User: Which surface of this bacterial DUF6953 family protein does the antibody Fv cover?

Target: MTTAAVAEWMLAQVRERGMLEQEVAVYAIFRQFGAEFTYTNENGSPAIARPVLNAFKRLSGDEVVWSRADRSWRLREHYDRVGRQQE

Starting Fv: VH: EVQLVESGGGLVKPGGSLRLSCAASGFTVSENEMHWVRQAPGKGLEWVSSIADGGIFIYYADSVKGRFTISRDNSGNSLFLQMNSLRVEDTAVYYCARETSIRTETGYIHYIDNWGQGTLVTVSS VL: QSVLTQTPSASGTPGQRVTISCSGSRSIIGTNPVYWFQQFPGAAPQLLIYRNDIRFSGVPARFSGSKSDTSASLAISGLRSEDEAHYYCAALDLGRFRYVFGGGTKVTVL

Predicted starting complex, target first:
Amino acid sequence: MTTAAVAEWMLAQVRERGMLEQEVAVYAIFRQFGAEFTYTNENGSPAIARPVLNAFKRLSGDEVVWSRADRSWRLREHYDRVGRQQE
Amino acid sequence: EVQLVESGGGLVKPGGSLRLSCAASGFTVSENEMHWVRQAPGKGLEWVSSIADGGIFIYYADSVKGRFTISRDNSGNSLFLQMNSLRVEDTAVYYCARETSIRTETGYIHYIDNWGQGTLVTVSS
Amino acid sequence: QSVLTQTPSASGTPGQRVTISCSGSRSIIGTNPVYWFQQFPGAAPQLLIYRNDIRFSGVPARFSGSKSDTSASLAISGLRSEDEAHYYCAALDLGRFRYVFGGGTKVTVL
């Protein structure tokens, strides 16, 4: 099991469902791939390991954006601003 | 031999509290995802709560959120369910259940493989 | 109201085949492993099938599982009197962080 395999899974979820909520993703990664791909951040909440997020960013490119308001990744829309971060 | 033994059930009035215990043997509670599942008399199974990964992933059914708290004691190898503000509809046999995972090349396979005998909670005026 | 809908009862004579269905959404049954549990009167549930169609250790070969995008099935071939029990399907509803169970099917051996 590799960071690339986890990133591929994340991209597949976004493509299949149109979006992927961070909370859903972190629990699913823990269950399917194991604790080595997650960590507990300073506020005590589970988070996705940075190497996985980096691999996901490289793999998904411009196809996927991060919605700050929804705390979710989703497919890019024609009205989105340049870059990964969206409102 | 894997065993799960629930205790702490009983008769309680609406608004009351109970604490259920599940003593585990043959495995380590902290290394497994653990569940509470309940069954009202003559009815089907209803998932109540789960705890995993050292207590980081804790979830509740909507019907019990804010009233029930799942916890565990690693030194005593036990799982607990603190039930507050009990309602008549919480009347059920409560089961403790273990979820096992098996590592494969592509990830983990999960299944709930062991259940305790259950402990009856009756909420009645 | 259960997210997973099961036929409430099924019956057969010894030696017959009985099929139990479990219906749900694609987001639950289609995308998540389905499990089956057997429960005898007065006893705790026991795992029968996991990952849609894999029999748990010690489960006789006459039990088989299958699924499609919105439905799962448990078949009991060569029905025996000891198969009289309640049967529950279950799946993890990942988007809601919870297991869901079907309402159960009582199998009666005539």

Model: Mainly a helical face running from target E23 to F33, including Y27, F30 and R31, along with nearby M1, G34 and P46. Numbering is sequential along each chain, not by an antibody scheme. All structures and changes in binding here are computed, and none is confirmed by measurement.

User: The first round is VL L94→W, where leucine rests against target Y27 and A28. What happens?

Model: The variant is predicted to bind more weakly, so the starting Fv remains the template, the best design so far. Tryptophan keeps target A28, reaches R31 and hydrogen-bonds to Q32, but leaves Y27. Contacts elsewhere also change, suggesting that its bulk disturbs the fit.

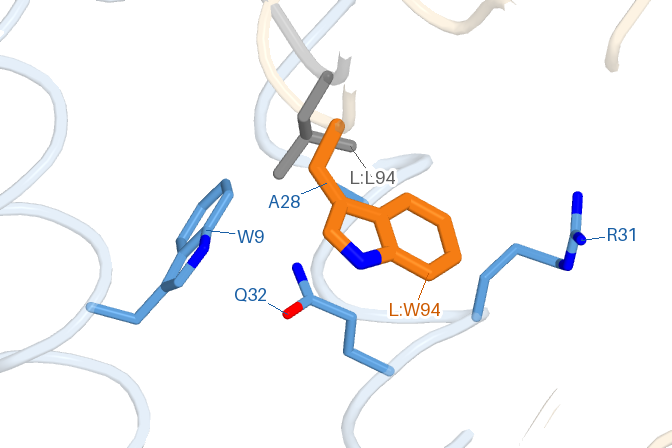
VL L94→W, with the old side chain gray, the new one orange, and target W9, A28, R31 and Q32 blue. Only one of the repeated predictions is pictured each time, with dashes for its possible hydrogen bonds; some don't hold up in repeat predictions, and the text doesn't count them.

User: What about VH Y59→G with VH T104→A? The tyrosine lies against target Y27, and the threonine grazes M1.

Model: Predicted binding is far weaker, and both swaps are dropped. Neither new residue holds a contact, and VL L94 also loses target Y27. Removing the tyrosine ring is the likelier cause, though the swaps are not tested separately.

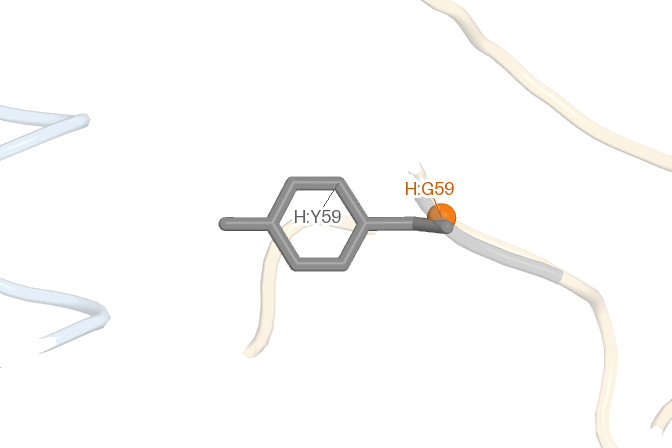
The site of VH Y59→G.

User: VH F57 sits against target V26, Y27, F30 and P46. How does F57→P fare?

Model: It is predicted to bind far more weakly, so phenylalanine stays. No reliable pose emerges from which to read new contacts. Proline probably cannot replace the broad aromatic surface, and may also distort the loop.

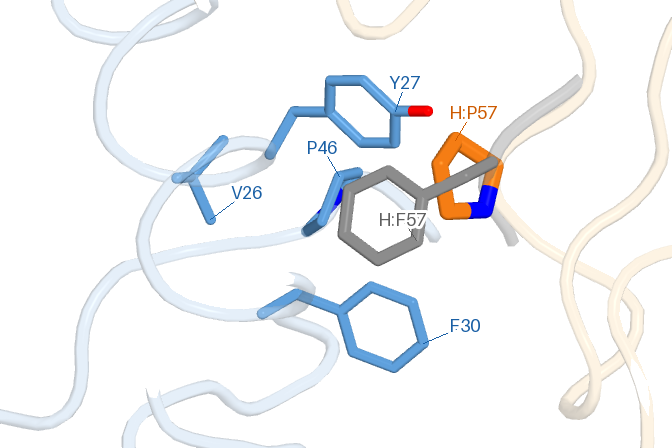
VH F57→P laid onto the earlier pose, with target V26, Y27, F30 and P46.

User: And VH D53→Q, where aspartate touches target F30?

Model: This design is predicted to bind more tightly and becomes the template. Glutamine touches the same ring, so the contacts alone do not explain the gain. A neutral amide may be easier to bury there than a charge.

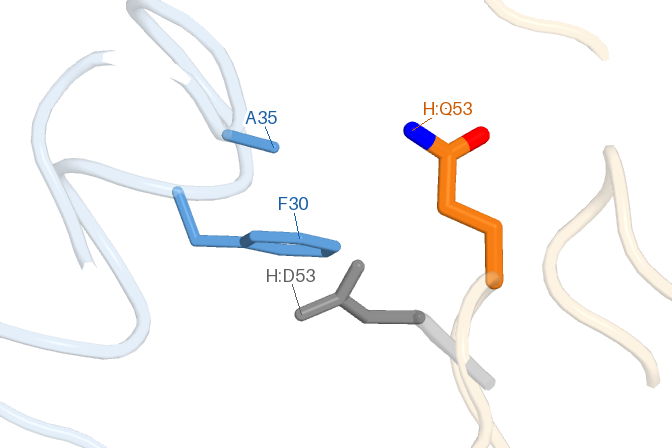
VH D53→Q beside target F30 and A35.

User: The next round pairs VH E99→F with VH Y108→H. The glutamate forms a salt bridge with target R31. The tyrosine covers target M1, Q32, F33 and G34, with a backbone hydrogen bond to Q32.

Model: The pair is predicted to bind far more weakly and is discarded. Phenylalanine only brushes target R31, while histidine keeps the backbone bond but loses M1 and G34. The missing salt bridge and the smaller ring could both contribute.

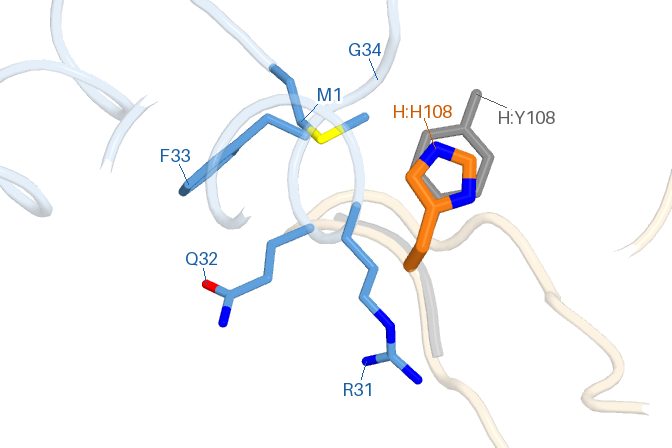
VH Y108→H with target M1, R31, Q32, F33 and G34.

User: VH N32 has no lasting contact with the target. What does N32→Y do?

Model: Predicted binding is about the same, and the template is unchanged. Tyrosine finds no steady partner either. VH Q53 slips off target F30 at no evident cost.

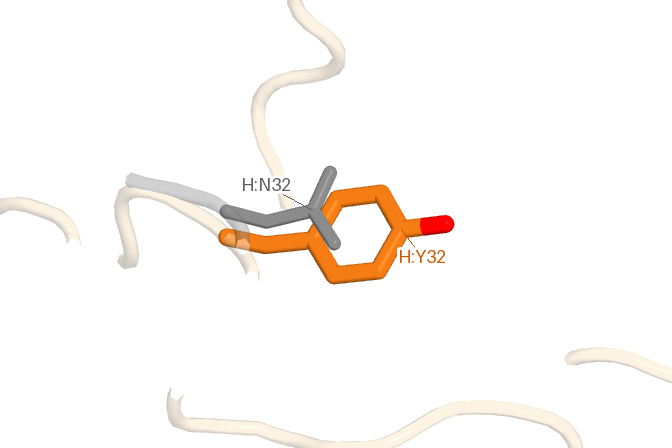
The site of VH N32→Y.

User: What of VL Y99→H, where tyrosine hydrogen-bonds to target R31?

Model: The variant is predicted to bind about as tightly, and tyrosine is retained. Histidine hardly reaches the arginine, so that bond seems dispensable, perhaps because other partners remain.

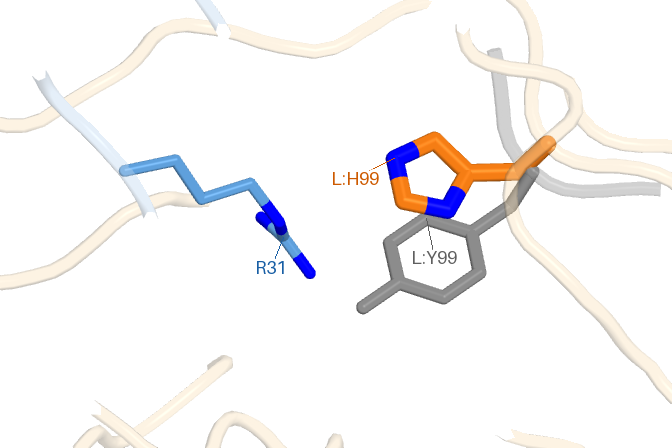
VL Y99→H near target R31.

User: VH Q53 lies against target F30 in the template. What about Q53→W?

Model: With tryptophan, the Fv is predicted to bind more weakly, so glutamine stays. The contact with target F30 persists, leaving the cause unclear. The site may suit a neutral, flexible side chain better than a bulky ring.

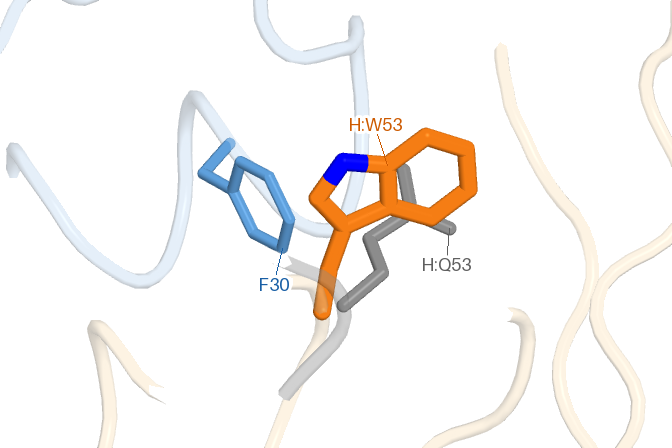
VH Q53→W beside target F30.

User: And VH I56→L, where isoleucine meets target P46?

Model: Little changes in predicted binding, and the swap is not kept. Leucine leaves target P46 and skims T40 and G44, suggesting a tolerant edge of the interface.

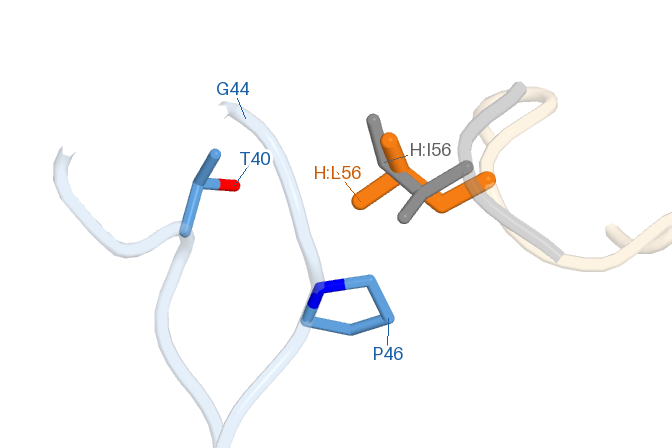
VH I56→L with target T40, G44 and P46.

User: Now VH F57→I comes with VL G95→I. The phenylalanine spans target V26, Y27, F30 and P46, while the glycine just grazes V24.

Model: This combination is predicted to bind far more weakly, and the template stands. VH I57 retains only target Y27, while VL I95 meets W9, Q13, R17 and V24. The pose shifts, and neighbouring VH residues lose target F30 and P46. The new VL contacts may fail to compensate, or may themselves displace the Fv.

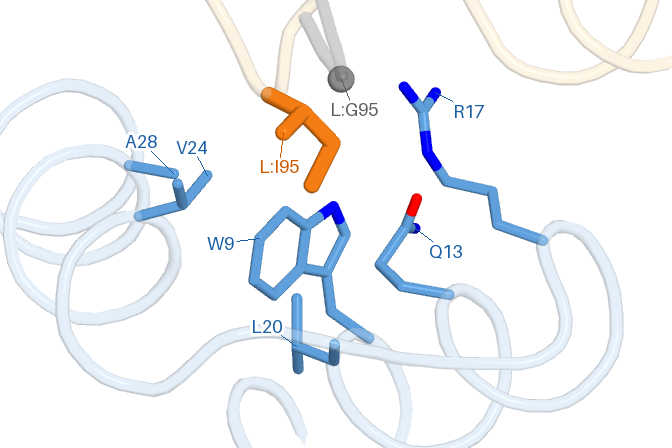
VL G95→I with target W9, Q13, R17, L20, V24 and A28.

User: VH E105 only brushes target M1. How does E105→Q do?

Model: It is predicted to bind much as before, so glutamate remains. Glutamine makes the same faint contact, and the charge appears to matter little.

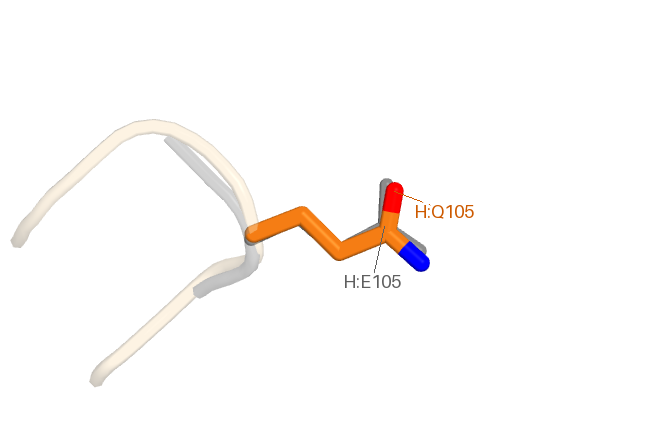
The site of VH E105→Q.

User: What about VH Y108→K with VL L92→I? The tyrosine covers target M1 and Q32 through G34, and the leucine touches R31.

Model: Weaker binding is predicted, and neither swap carries forward. Lysine keeps its packing and backbone bond with target Q32 but loses the rest. Isoleucine adds target Y27, and VH R103 bonds to the backbone of target F33. The lost aromatic coverage may outweigh these gains, but neither swap is isolated.

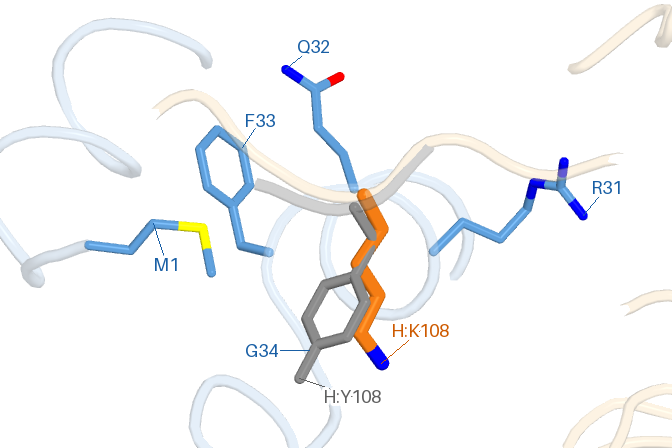
VH Y108→K with target M1, R31, Q32, F33 and G34.

User: VH E33 hydrogen-bonds to target Y27 and forms a salt bridge with R31. What follows from E33→F?

Model: The Fv is predicted to bind more tightly, making this the new template. Phenylalanine lies against target F30 and R31. VL L94 gains target R31 and Q32, while VL Y99 loses its hydrogen bond. A ring against the arginine is plausibly worth more than a second salt bridge, since VH E99 already balances the charge.

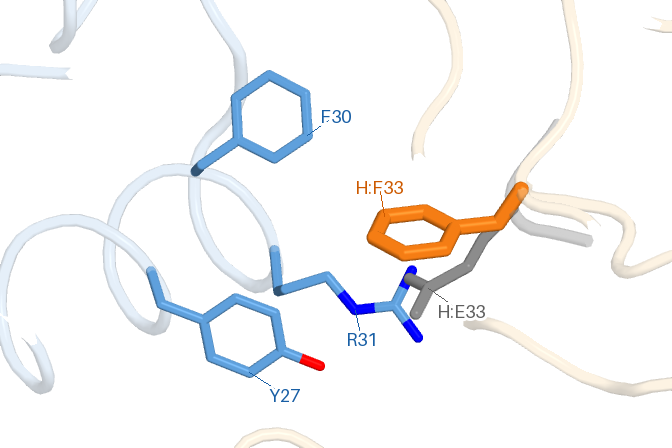
VH E33→F with target Y27, F30 and R31.

User: Next is VH F33→Y with VH G107→Q. That phenylalanine contacts target F30 and R31, and the glycine skims M1 and Q32.

Model: The pair is predicted to bind more tightly, and both swaps enter the template. Tyrosine keeps target R31 but not F30, and glutamine's contacts are as faint as glycine's. Elsewhere, VH Y59 gains a hydrogen bond to target E23, and VH E105 a backbone bond to target M1. These may explain the gain, which cannot be assigned to either swap.

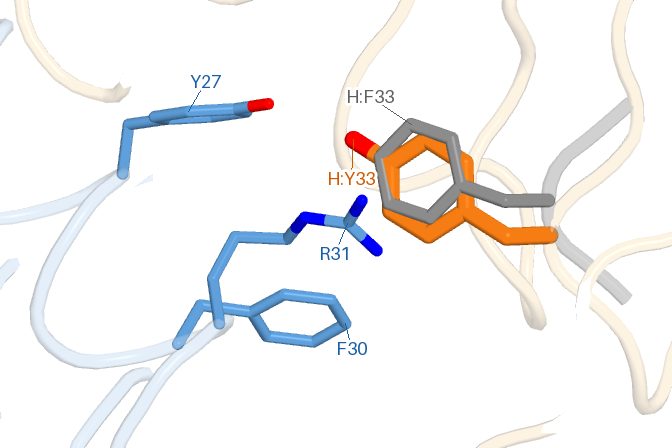
VH F33→Y with target Y27, F30 and R31.

User: And VH E105→D, now that this residue bonds to target M1?

Model: Predicted binding is essentially level, so the template keeps glutamate. Aspartate makes the same bond, presumably because it involves only backbone atoms.

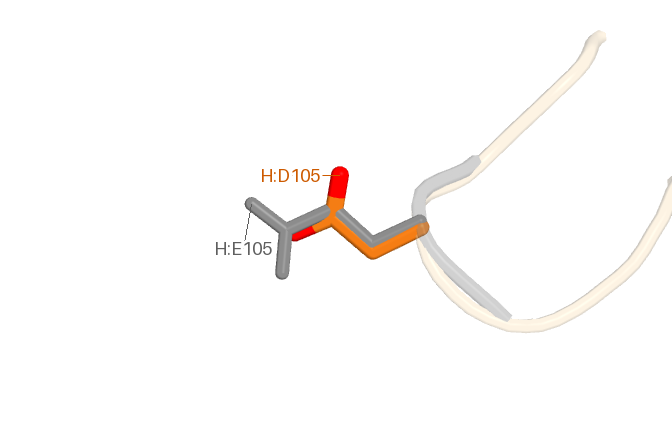
The site of VH E105→D.

User: Which design is best overall?

Model: The one carrying VH E33→Y, D53→Q and G107→Q, with VL unchanged. It is predicted to bind far more tightly than the start, through a confidently modelled interface.

Final Fv: VH: EVQLVESGGGLVKPGGSLRLSCAASGFTVSENYMHWVRQAPGKGLEWVSSIAQGGIFIYYADSVKGRFTISRDNSGNSLFLQMNSLRVEDTAVYYCARETSIRTETQYIHYIDNWGQGTLVTVSS VL: QSVLTQTPSASGTPGQRVTISCSGSRSIIGTNPVYWFQQFPGAAPQLLIYRNDIRFSGVPARFSGSKSDTSASLAISGLRSEDEAHYYCAALDLGRFRYVFGGGTKVTVL

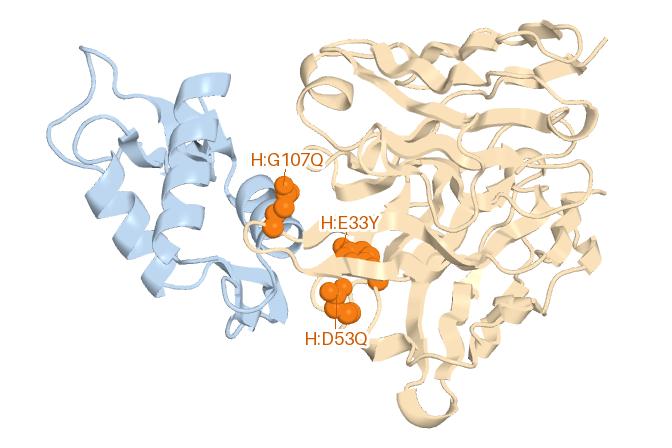
The final complex, with the target pale blue, the binder pale orange and the changed side chains as orange spheres.

User: So what does this target want from a binder?

Model: The predictions favor aromatic coverage of target Y27 and F30, supplied by VH F57 and Y59, and of the patch around target Q32, supplied by VH Y108. Around target R31, they favor an aromatic ring at VH 33 and a retained acid at VH 99. The evidence for VH 59, 99 and 108 comes only from paired swaps.

Beside target F30, glutamine at VH 53 is preferred to aspartate or tryptophan. The swaps tried at VH 32, 56 and 105 and at VL 99 make little difference. For tighter predicted binding, avoid stripping the rings from VH 57, 59 and 108, and avoid tryptophan at VH 53 or VL 94, even where it adds contacts.